The target is bacterial large ribosomal subunit protein bL21.

Target sequence: MYAILNIGGKSYKISKDSEILVDLREAKEGEKLSFNTVTLFRDEKEIIVGTPYVDKIKVDAKVVDPLVKGEKQTVFKYKSKTNYRVKTGHRQKFTLIKITDIKAAKATAAAE

Starting nanobody, numbered sequentially along the chain: EVQLVESGGGQVETGGSLRLSCQASGSTSSVFVYAWFRQRPGKEREFVATIDTDDDDTTYGSSVKGRFTISRDNAKSTVYLQMNSLKPEDTAVYYCYALSQYGQSWGQGTQVTVSS

Modelled complex:
């Protein structure tokens, strides 16, 4: 069983207990998060594809580490008119979250 | 992003076979799932088959199970749908689908017509 979850314009293949690095967000260690932006859900019997989202699926997560720094990269900036180069150190920043539950509610449709 | 182009559609007699192809391009290494859907005349688009790129596990809609086979050639970034024992009810526009880290992508569709 797994789902594809969209967070901040990026998609992640996740299941219960998956840990993923998402773009930095304001959060505290242990903070609980909930997402409904599931684009695909699959279990052993069925696949549900969202158009764009699967409405009946909710994903719970918690923040494991609110700030994880990626590999350091050197960024050069070129200033017009002077051939000036500006060197800036940069590390992409992430928040590490753990998927704690994927709730596939079998809603009884009003017609069925 | 991922772009998809279907081919291989056409007209075939009841009981015949066709093989559809879907050429994927772009960020194909990021694709989690390829699938085929179809839209029969006057009906909503419906699920046909999936293949998971991680383990090549496959799933089929009940109306096609045992008759259709999804497969892929990773080296060619190509997904196939082998359709055997075709019935008039299989007449539809068939769509290739990919779900990647960049979201959902759909092909333009290829027409399959099964004559009695």
């Amino acid at each position: 069983m797994y789902a594809i979850l969209n967070i901040g314009g990026k998609s992640y293949k996740i299941s219960k207990d998956s840990e993923i690095l998402v773009d930095l967000r304001e959060a505290k260690e242990g903070e609980k998060l909930s997402f409904n932006t599931v684009t695909l859900f699959r279990d052993e019997k069925e696949i549900i594809v969202g158009t764009p989202y699967v409405d009946k699926i909710k994903v719970d997560a918690k923040v494991v580490d609110p700030l994880v720094k990626g590999e350091k990269q050197t960024v050069f900036k070129y200033k017009s008119k002077t051939n000036y180069r500006v060197k800036t150190g940069h590390r992409q920043k992430f928040t590490l979250i753990k998927i704690t539950d994927i709730k596939a509610a079998k809603a009884t449709a009003a017609a069925e | 992003e991922v772009q998809l182009v279907e081919s291989g559609g056409g007209q075939v007699e009841t009981g015949g076979s066709l093989r559809l192809s879907c050429q994927a391009s772009g960020s194909t290494s990021s694709v989690f799932v390829y699938a085929w859907f179809r839209q029969r005349p006057g009906k909503e688009r419906e699920f046909v088959a999936t293949i998971d790129t991680d383990d090549d596990d496959t799933t089929y809609g009940s109306s096609v199970k045992g008759r259709f086979t999804i497969s892929r050639d990773n080296a060619k970034s190509t997904v196939y749908l082998q359709m055997n024992s075709l019935k008039p009810e299989d007449t539809a526009v068939y769509y290739c689908y990919a779900l990647s880290q960049y979201g959902q992508s759909w092909g333009q569709g290829t027409q399959v017509t099964v004559s009695s």

Nothing here is measured experimentally: all structures and binding effects are computational predictions.

Problem: Binder F32 rests against the target's I4, S11, Y12 and K13, G103 grazes target S11, and Q104 hydrogen-bonds to the backbone of target G50. Would you expect F32L+G103N+Q104V to help this binder engage the target?

Solution: No, it should greatly hinder engagement. No reliable binding arrangement emerges. Losing a broad aromatic surface may matter, but the substitutions cannot be judged separately. The starting design remains the running best.

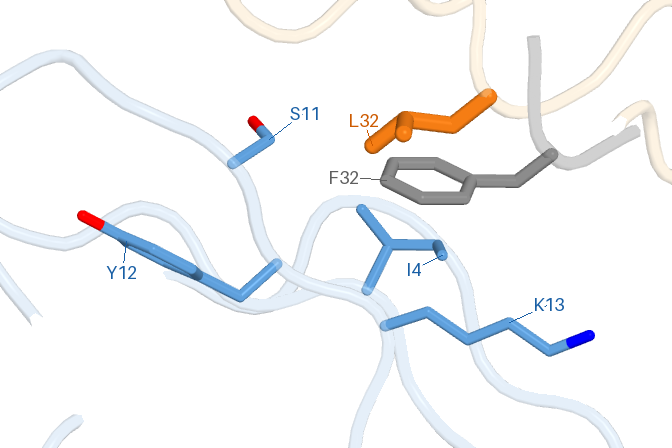
F32L beside target I4, S11, Y12 and K13, with the old side chain gray, the new one orange and target residues blue. These views use one predicted model apiece and draw its polar contacts as dashes; the description keeps to bonds found in a majority of the models.

Problem: Binder D52, in CDR2, hydrogen-bonds to target Y2 and forms salt bridges with target K13 and R42. Binder Y97 lies against target V49, and Q104 bonds to the target backbone. Is complex formation favoured or disfavoured by D52E+Y97S+Q104G?

Solution: Strongly disfavoured, by prediction, and the binder's placement becomes uncertain. Glutamate keeps the charge but reaches further, while the other substitutions remove side-chain surface. Any of these could be responsible.

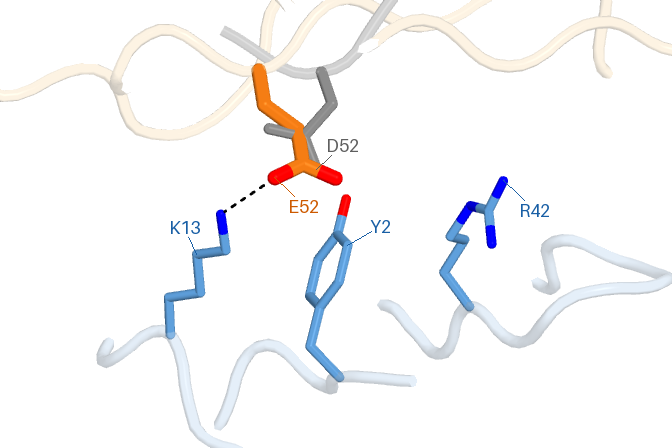
D52E with target Y2, K13 and R42.

Problem: Binder F32, in CDR1, covers target I4 and S11 through K13, while binder D54 pairs with that same K13. Hypothetically, would F32N+D54A make this binder worse at binding the target or better?

Solution: Worse, in the model. N32 only brushes target K13, and A54 has no lasting contact. The cost probably comes from giving up nonpolar coverage, a salt bridge, or both.

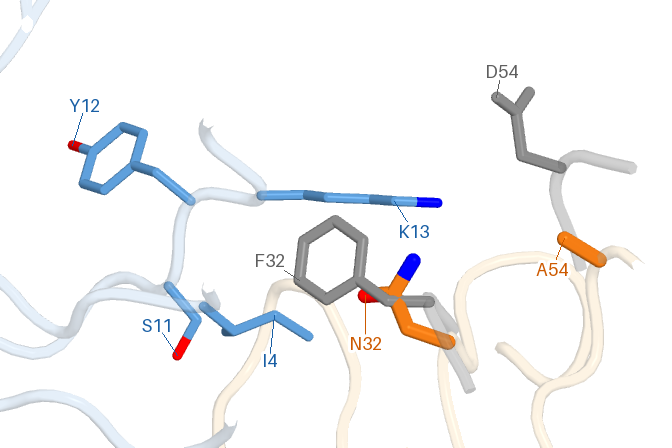
F32N+D54A with target I4, S11, Y12 and K13.

Problem: Binder D52 engages target Y2, K13 and R42, whereas binder S100 just reaches target S11. Does D52S+S100N hurt the binder's predicted binding?

Solution: Yes, it hurts badly, leaving no dependable model of the complex. Serine offers neither a charge nor much nonpolar surface, a plausible weakness, although S100N may contribute too.

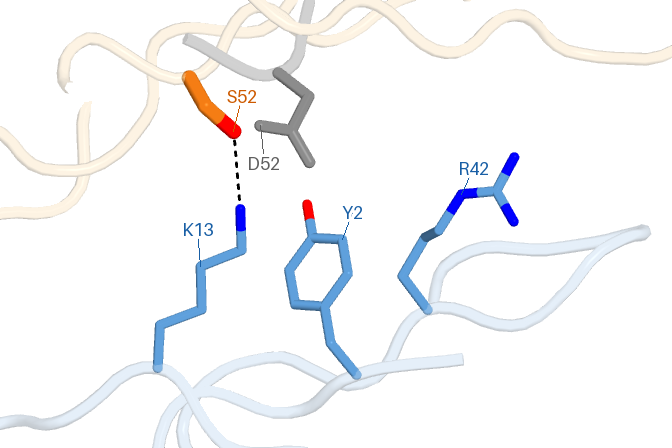
D52S with target Y2, K13 and R42.

Problem: Binder T50 sits against target I47, and binder S100 lightly touches target S11. Would you expect T50N+S100R to help engagement?

Solution: No, it should hinder engagement severely, and the binder finds no convincing position. Asparagine may be too polar beside an isoleucine, or arginine too bulky at position 100. We keep the starting design.

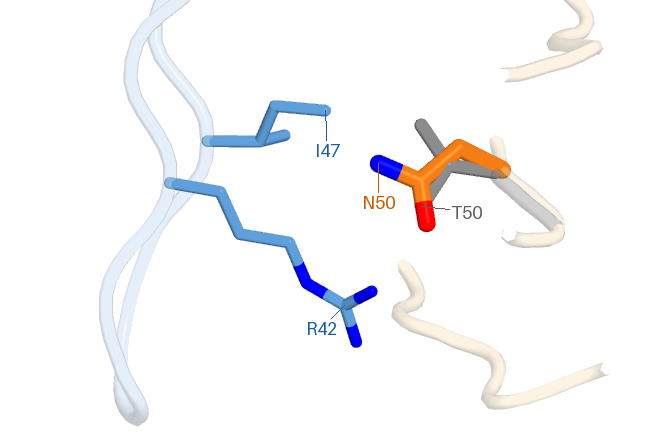
T50N with target R42 and I47, the variant superimposed on the earlier design's pose.

Problem: Binder D52 has its polar links to target Y2, K13 and R42. Binder Q101, in CDR3, makes a backbone-to-backbone hydrogen bond with target S11. Is complex formation favoured or disfavoured by D52L+Q101Y?

Solution: Strongly favoured, by prediction, and this becomes the running best. L52 nestles against target R42 and I47. Y101 keeps the backbone bond and adds contact with target K10 and Y12. Binder F37 gains target T51, while F32 loses target Y12. An aromatic ring suits both a lysine's hydrocarbon stem and another ring, which may explain the gain, though this design cannot divide the credit.

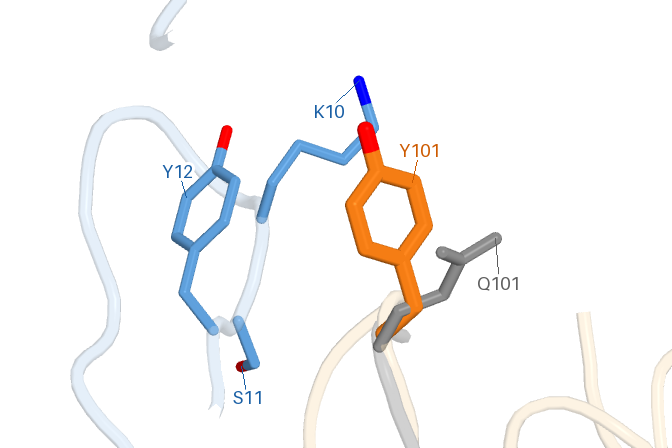
Q101Y with target K10, S11 and Y12.

Problem: In the running best, binder D54 bonds to target Y2, K13 and R42. Binder D57 pairs with target R42 and touches I47, and binder Y101 lies along target K10 through Y12. Hypothetically, would D54A+D57E+Y101F make binding worse or better?

Solution: Worse, as computed. F101 preserves the tyrosine's contacts, and E57 keeps the salt bridge but leaves target I47. A54 holds on to nothing, making the lost aspartate the likeliest cause.

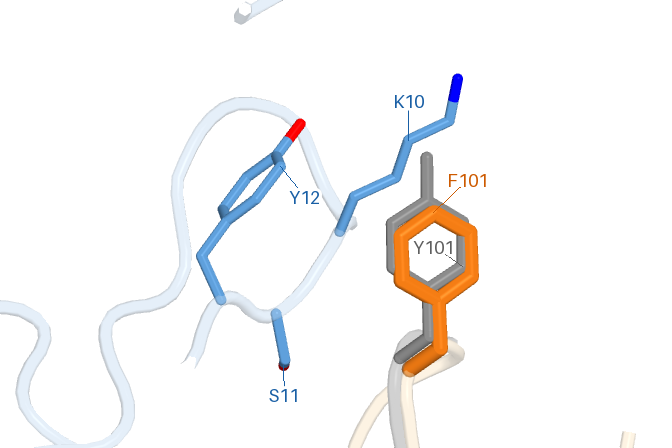
Y101F with target K10, S11 and Y12.

Problem: Binder L52 contacts target R42 and I47, and binder L99 contacts target I4 and T39. Binder Q104 lies against target P52 and bonds to the backbone of target G50 and P52. Does L52D+L99V+Q104E hurt predicted binding?

Solution: Yes, severely, and no trustworthy arrangement remains. The starting design accommodates D52, so suspicion falls more on the shorter valine or on glutamate, which cannot donate a hydrogen bond to a backbone carbonyl.

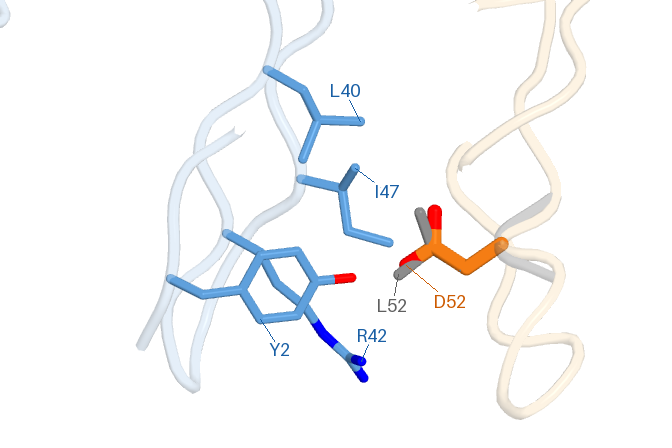
L52D with target Y2, L40, R42 and I47, the variant superimposed on the earlier design's pose.

Problem: Binder T50 touches target I47 and V49, D54 links to target Y2, K13 and R42, and Q104 holds the target loop at G50 and P52. Would you expect T50S+D54A+Q104T to help engagement?

Solution: No, it should hinder engagement greatly. S50 merely skims target I47, T104 skims target T39, and A54 has no persistent partner. Each side chain shrinks, apparently loosening several parts of the interface together.

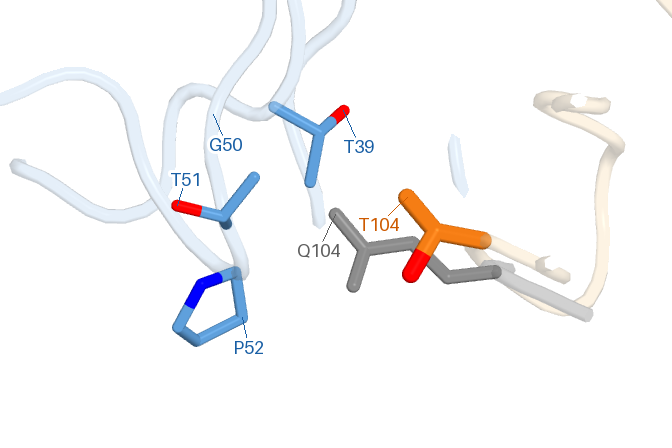
Q104T with target T39, G50, T51 and P52.

Problem: Binder L99, in CDR3, leans on target I4 and T39. Is complex formation favoured or disfavoured by L99I?

Solution: Favoured, in the prediction, so I99 joins the running best. It retains target T39 but not I4. Binder Y97 gains contact with target T51 and a hydrogen bond to the target G50 backbone, which binder Q104 releases. Binder S100 adds a backbone hydrogen bond to target S11. Since I99 itself gains no contact, its branching nearer the backbone may help by repositioning its neighbours.

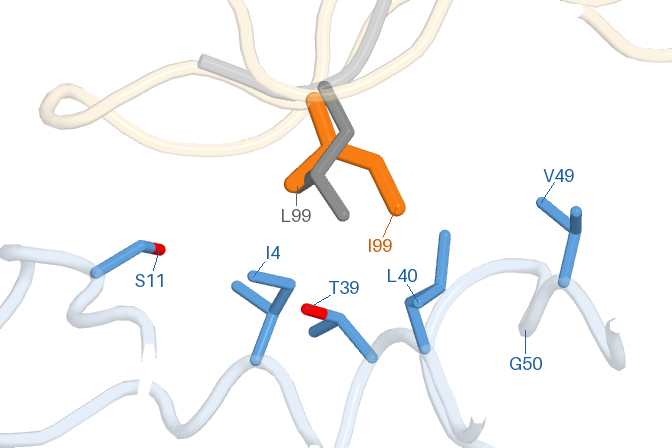
L99I with target I4, S11, T39, L40, V49 and G50.

Problem: Binder T28, in CDR1, has no regular target contact. Binder L52 meets target R42 and I47, and binder Q104 touches target P52 and bonds to its backbone. Hypothetically, would T28I+L52D+Q104R make binding worse or better?

Solution: Much worse, as modelled. I28 stays out of contact, D52 pairs with target R42, and R104 keeps its hold on target P52 while adding T39. Binder I99 gains target I4 and L40, but binder T50 loses target V49, and binder D54 loses target Y2 and R42. With gains and losses mixed, the contacts do not explain so large a drop.

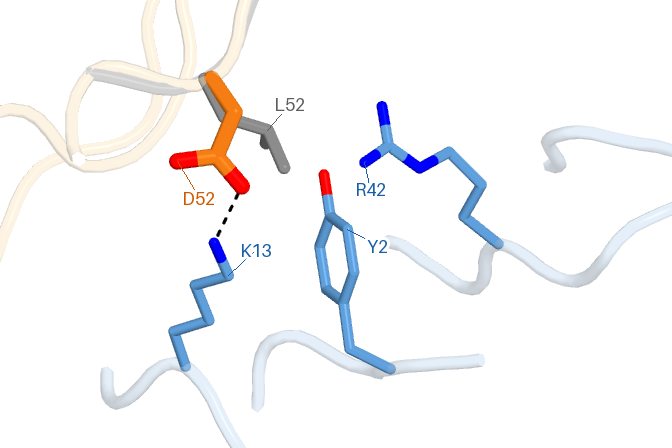
L52D with target Y2, K13 and R42, the old binder superimposed on the new pose.

Problem: Binder Y101 lies against target K10 and Y12, with its backbone bonded to target S11. Does Y101M hurt predicted binding?

Solution: Yes, it hurts. M101 keeps the backbone bond but loses K10 and Y12, and binder S100 loses its bond to target S11. This lone substitution suggests that a flexible nonpolar chain cannot replace the ring's flat surface.

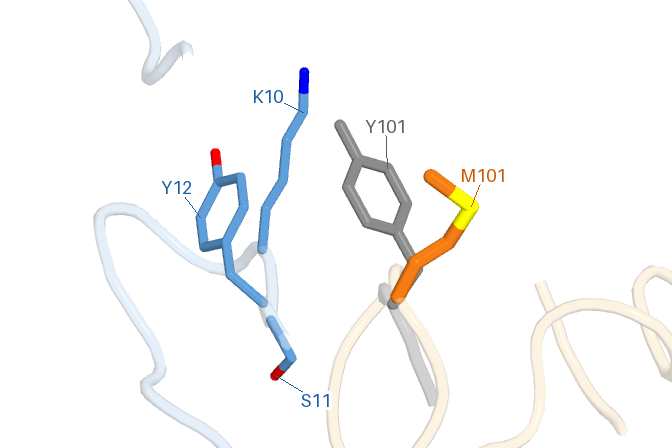
Y101M with target K10, S11 and Y12.

Problem: Binder D54 hydrogen-bonds to target Y2 and forms salt bridges with K13 and R42. Binder G103 sits lightly against target N6, G9 and S11. Would you expect D54N+G103A to help engagement?

Solution: No, it should hinder engagement markedly. N54 only grazes target Y2 and K13, and A103 has no stable contact. Binder Q104 gains target T39, but Y101 loses target Y12. Asparagine resembles aspartate in shape, so the missing charge may matter, although replacing glycine could also disturb CDR3.

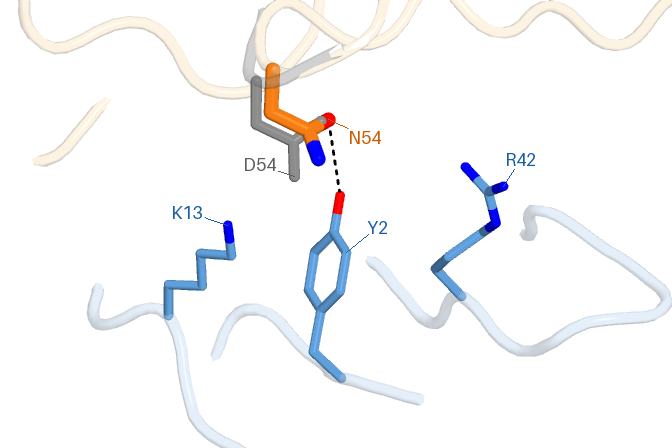
D54N with target Y2, K13 and R42.

Problem: Binder I99 rests on target T39, and binder Y101 spans target K10 through Y12. Is complex formation favoured or disfavoured by I99R+Y101N?

Solution: Heavily disfavoured, by prediction. R99 keeps target T39 and reaches target P52, bonding to its backbone, but N101 only brushes target G9 and S11. Binder F32 and L52 gain target L40, and V33 gains target V49. Meanwhile F32 loses target S11 and K13, and F37 loses V49. The binder seems to slip away from the S11 strand, and the new contacts do not compensate.

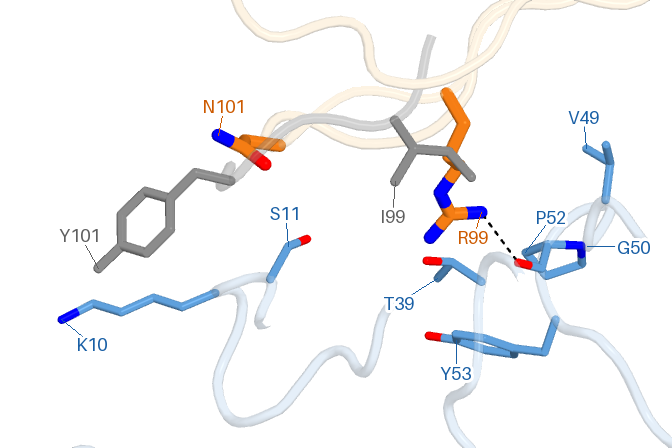
I99R+Y101N with target K10, S11, T39, V49, G50, P52 and Y53.

Problem: Binder T50 touches target V49, L52 touches target R42 and I47, and Q104 contacts target P52 and its backbone. Hypothetically, would T50V+L52D+Q104M make binding worse or better?

Solution: Better, as computed, and all three substitutions enter the running best. V50 covers target I47 and V49, D52 bonds to target Y2 and R42, and M104 settles on target T39. Binder F47 gains target V49, T59 bonds to the target I47 backbone, and D57 moves from target I47 to lie against R42. Binder D54 gives up target Y2 and R42. Valine swaps threonine's hydroxyl for a methyl, plausibly suiting this nonpolar patch. D52 also appears in poorer designs, so its value probably depends on the accompanying substitutions.

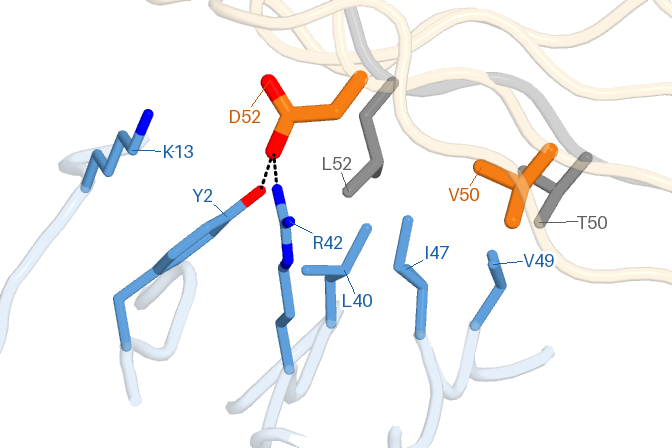
L52D+T50V with target Y2, K13, L40, R42, I47 and V49.

Problem: Binder V50 covers target I47 and V49, D54 pairs with target K13, and Y101 lies along target K10 through Y12. Does V50N+D54N+Y101L hurt predicted binding?

Solution: Yes, badly, and the binder can no longer be placed with confidence. A nonpolar side chain, a charge and a ring disappear together, and each may contribute. The running best stands.

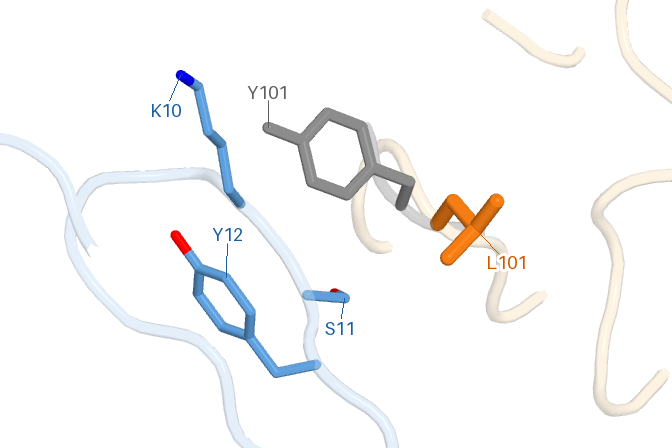
Y101L with target K10, S11 and Y12.

The best design overall carries T50V+L99I+Q101Y+Q104M, with position 52 back at its original aspartate. It is predicted to bind far better than the start, with a confidently modelled interface.

Final sequence: EVQLVESGGGQVETGGSLRLSCQASGSTSSVFVYAWFRQRPGKEREFVAVIDTDDDDTTYGSSVKGRFTISRDNAKSTVYLQMNSLKPEDTAVYYCYAISYYGMSWGQGTQVTVSS

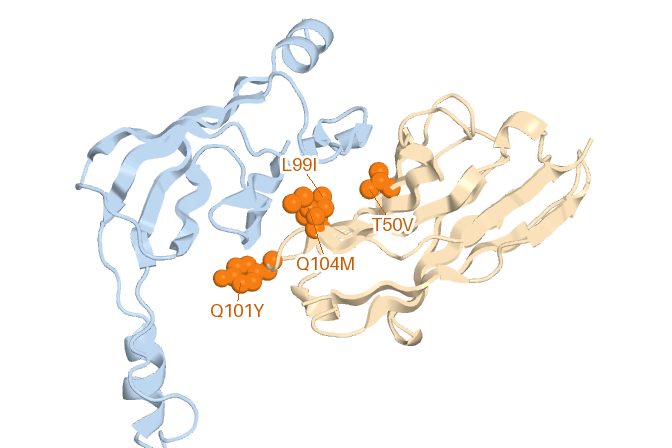
The whole final complex, with the target pale blue, the binder pale orange and side chains that differ from the start as orange spheres.

What does this target want? Along its K10 to K13 stretch, the predictions favour aromatic rings at binder positions 32 and 101, with the backbone of 101 bonded to target S11. Against target I47 and V49 they favour valine at binder 50, supported by F37, F47 and Y97. Over target I4, T39 and L40 they favour isoleucine at binder 99, with M104 also reaching T39.

The target's positive side chains are met by acidic CDR2 residues: D54 for K13, and D52, D55 and D57 for R42. Position 52 can also take leucine, depending on context.

The predictions argue against neutralising D54, removing the ring at 32 or 101, putting serine or asparagine at 50, and replacing G103. The clearest evidence is for I99 and Y101, each tested through a lone substitution. The other preferences are less certain, resting on combined substitutions or modelled contacts.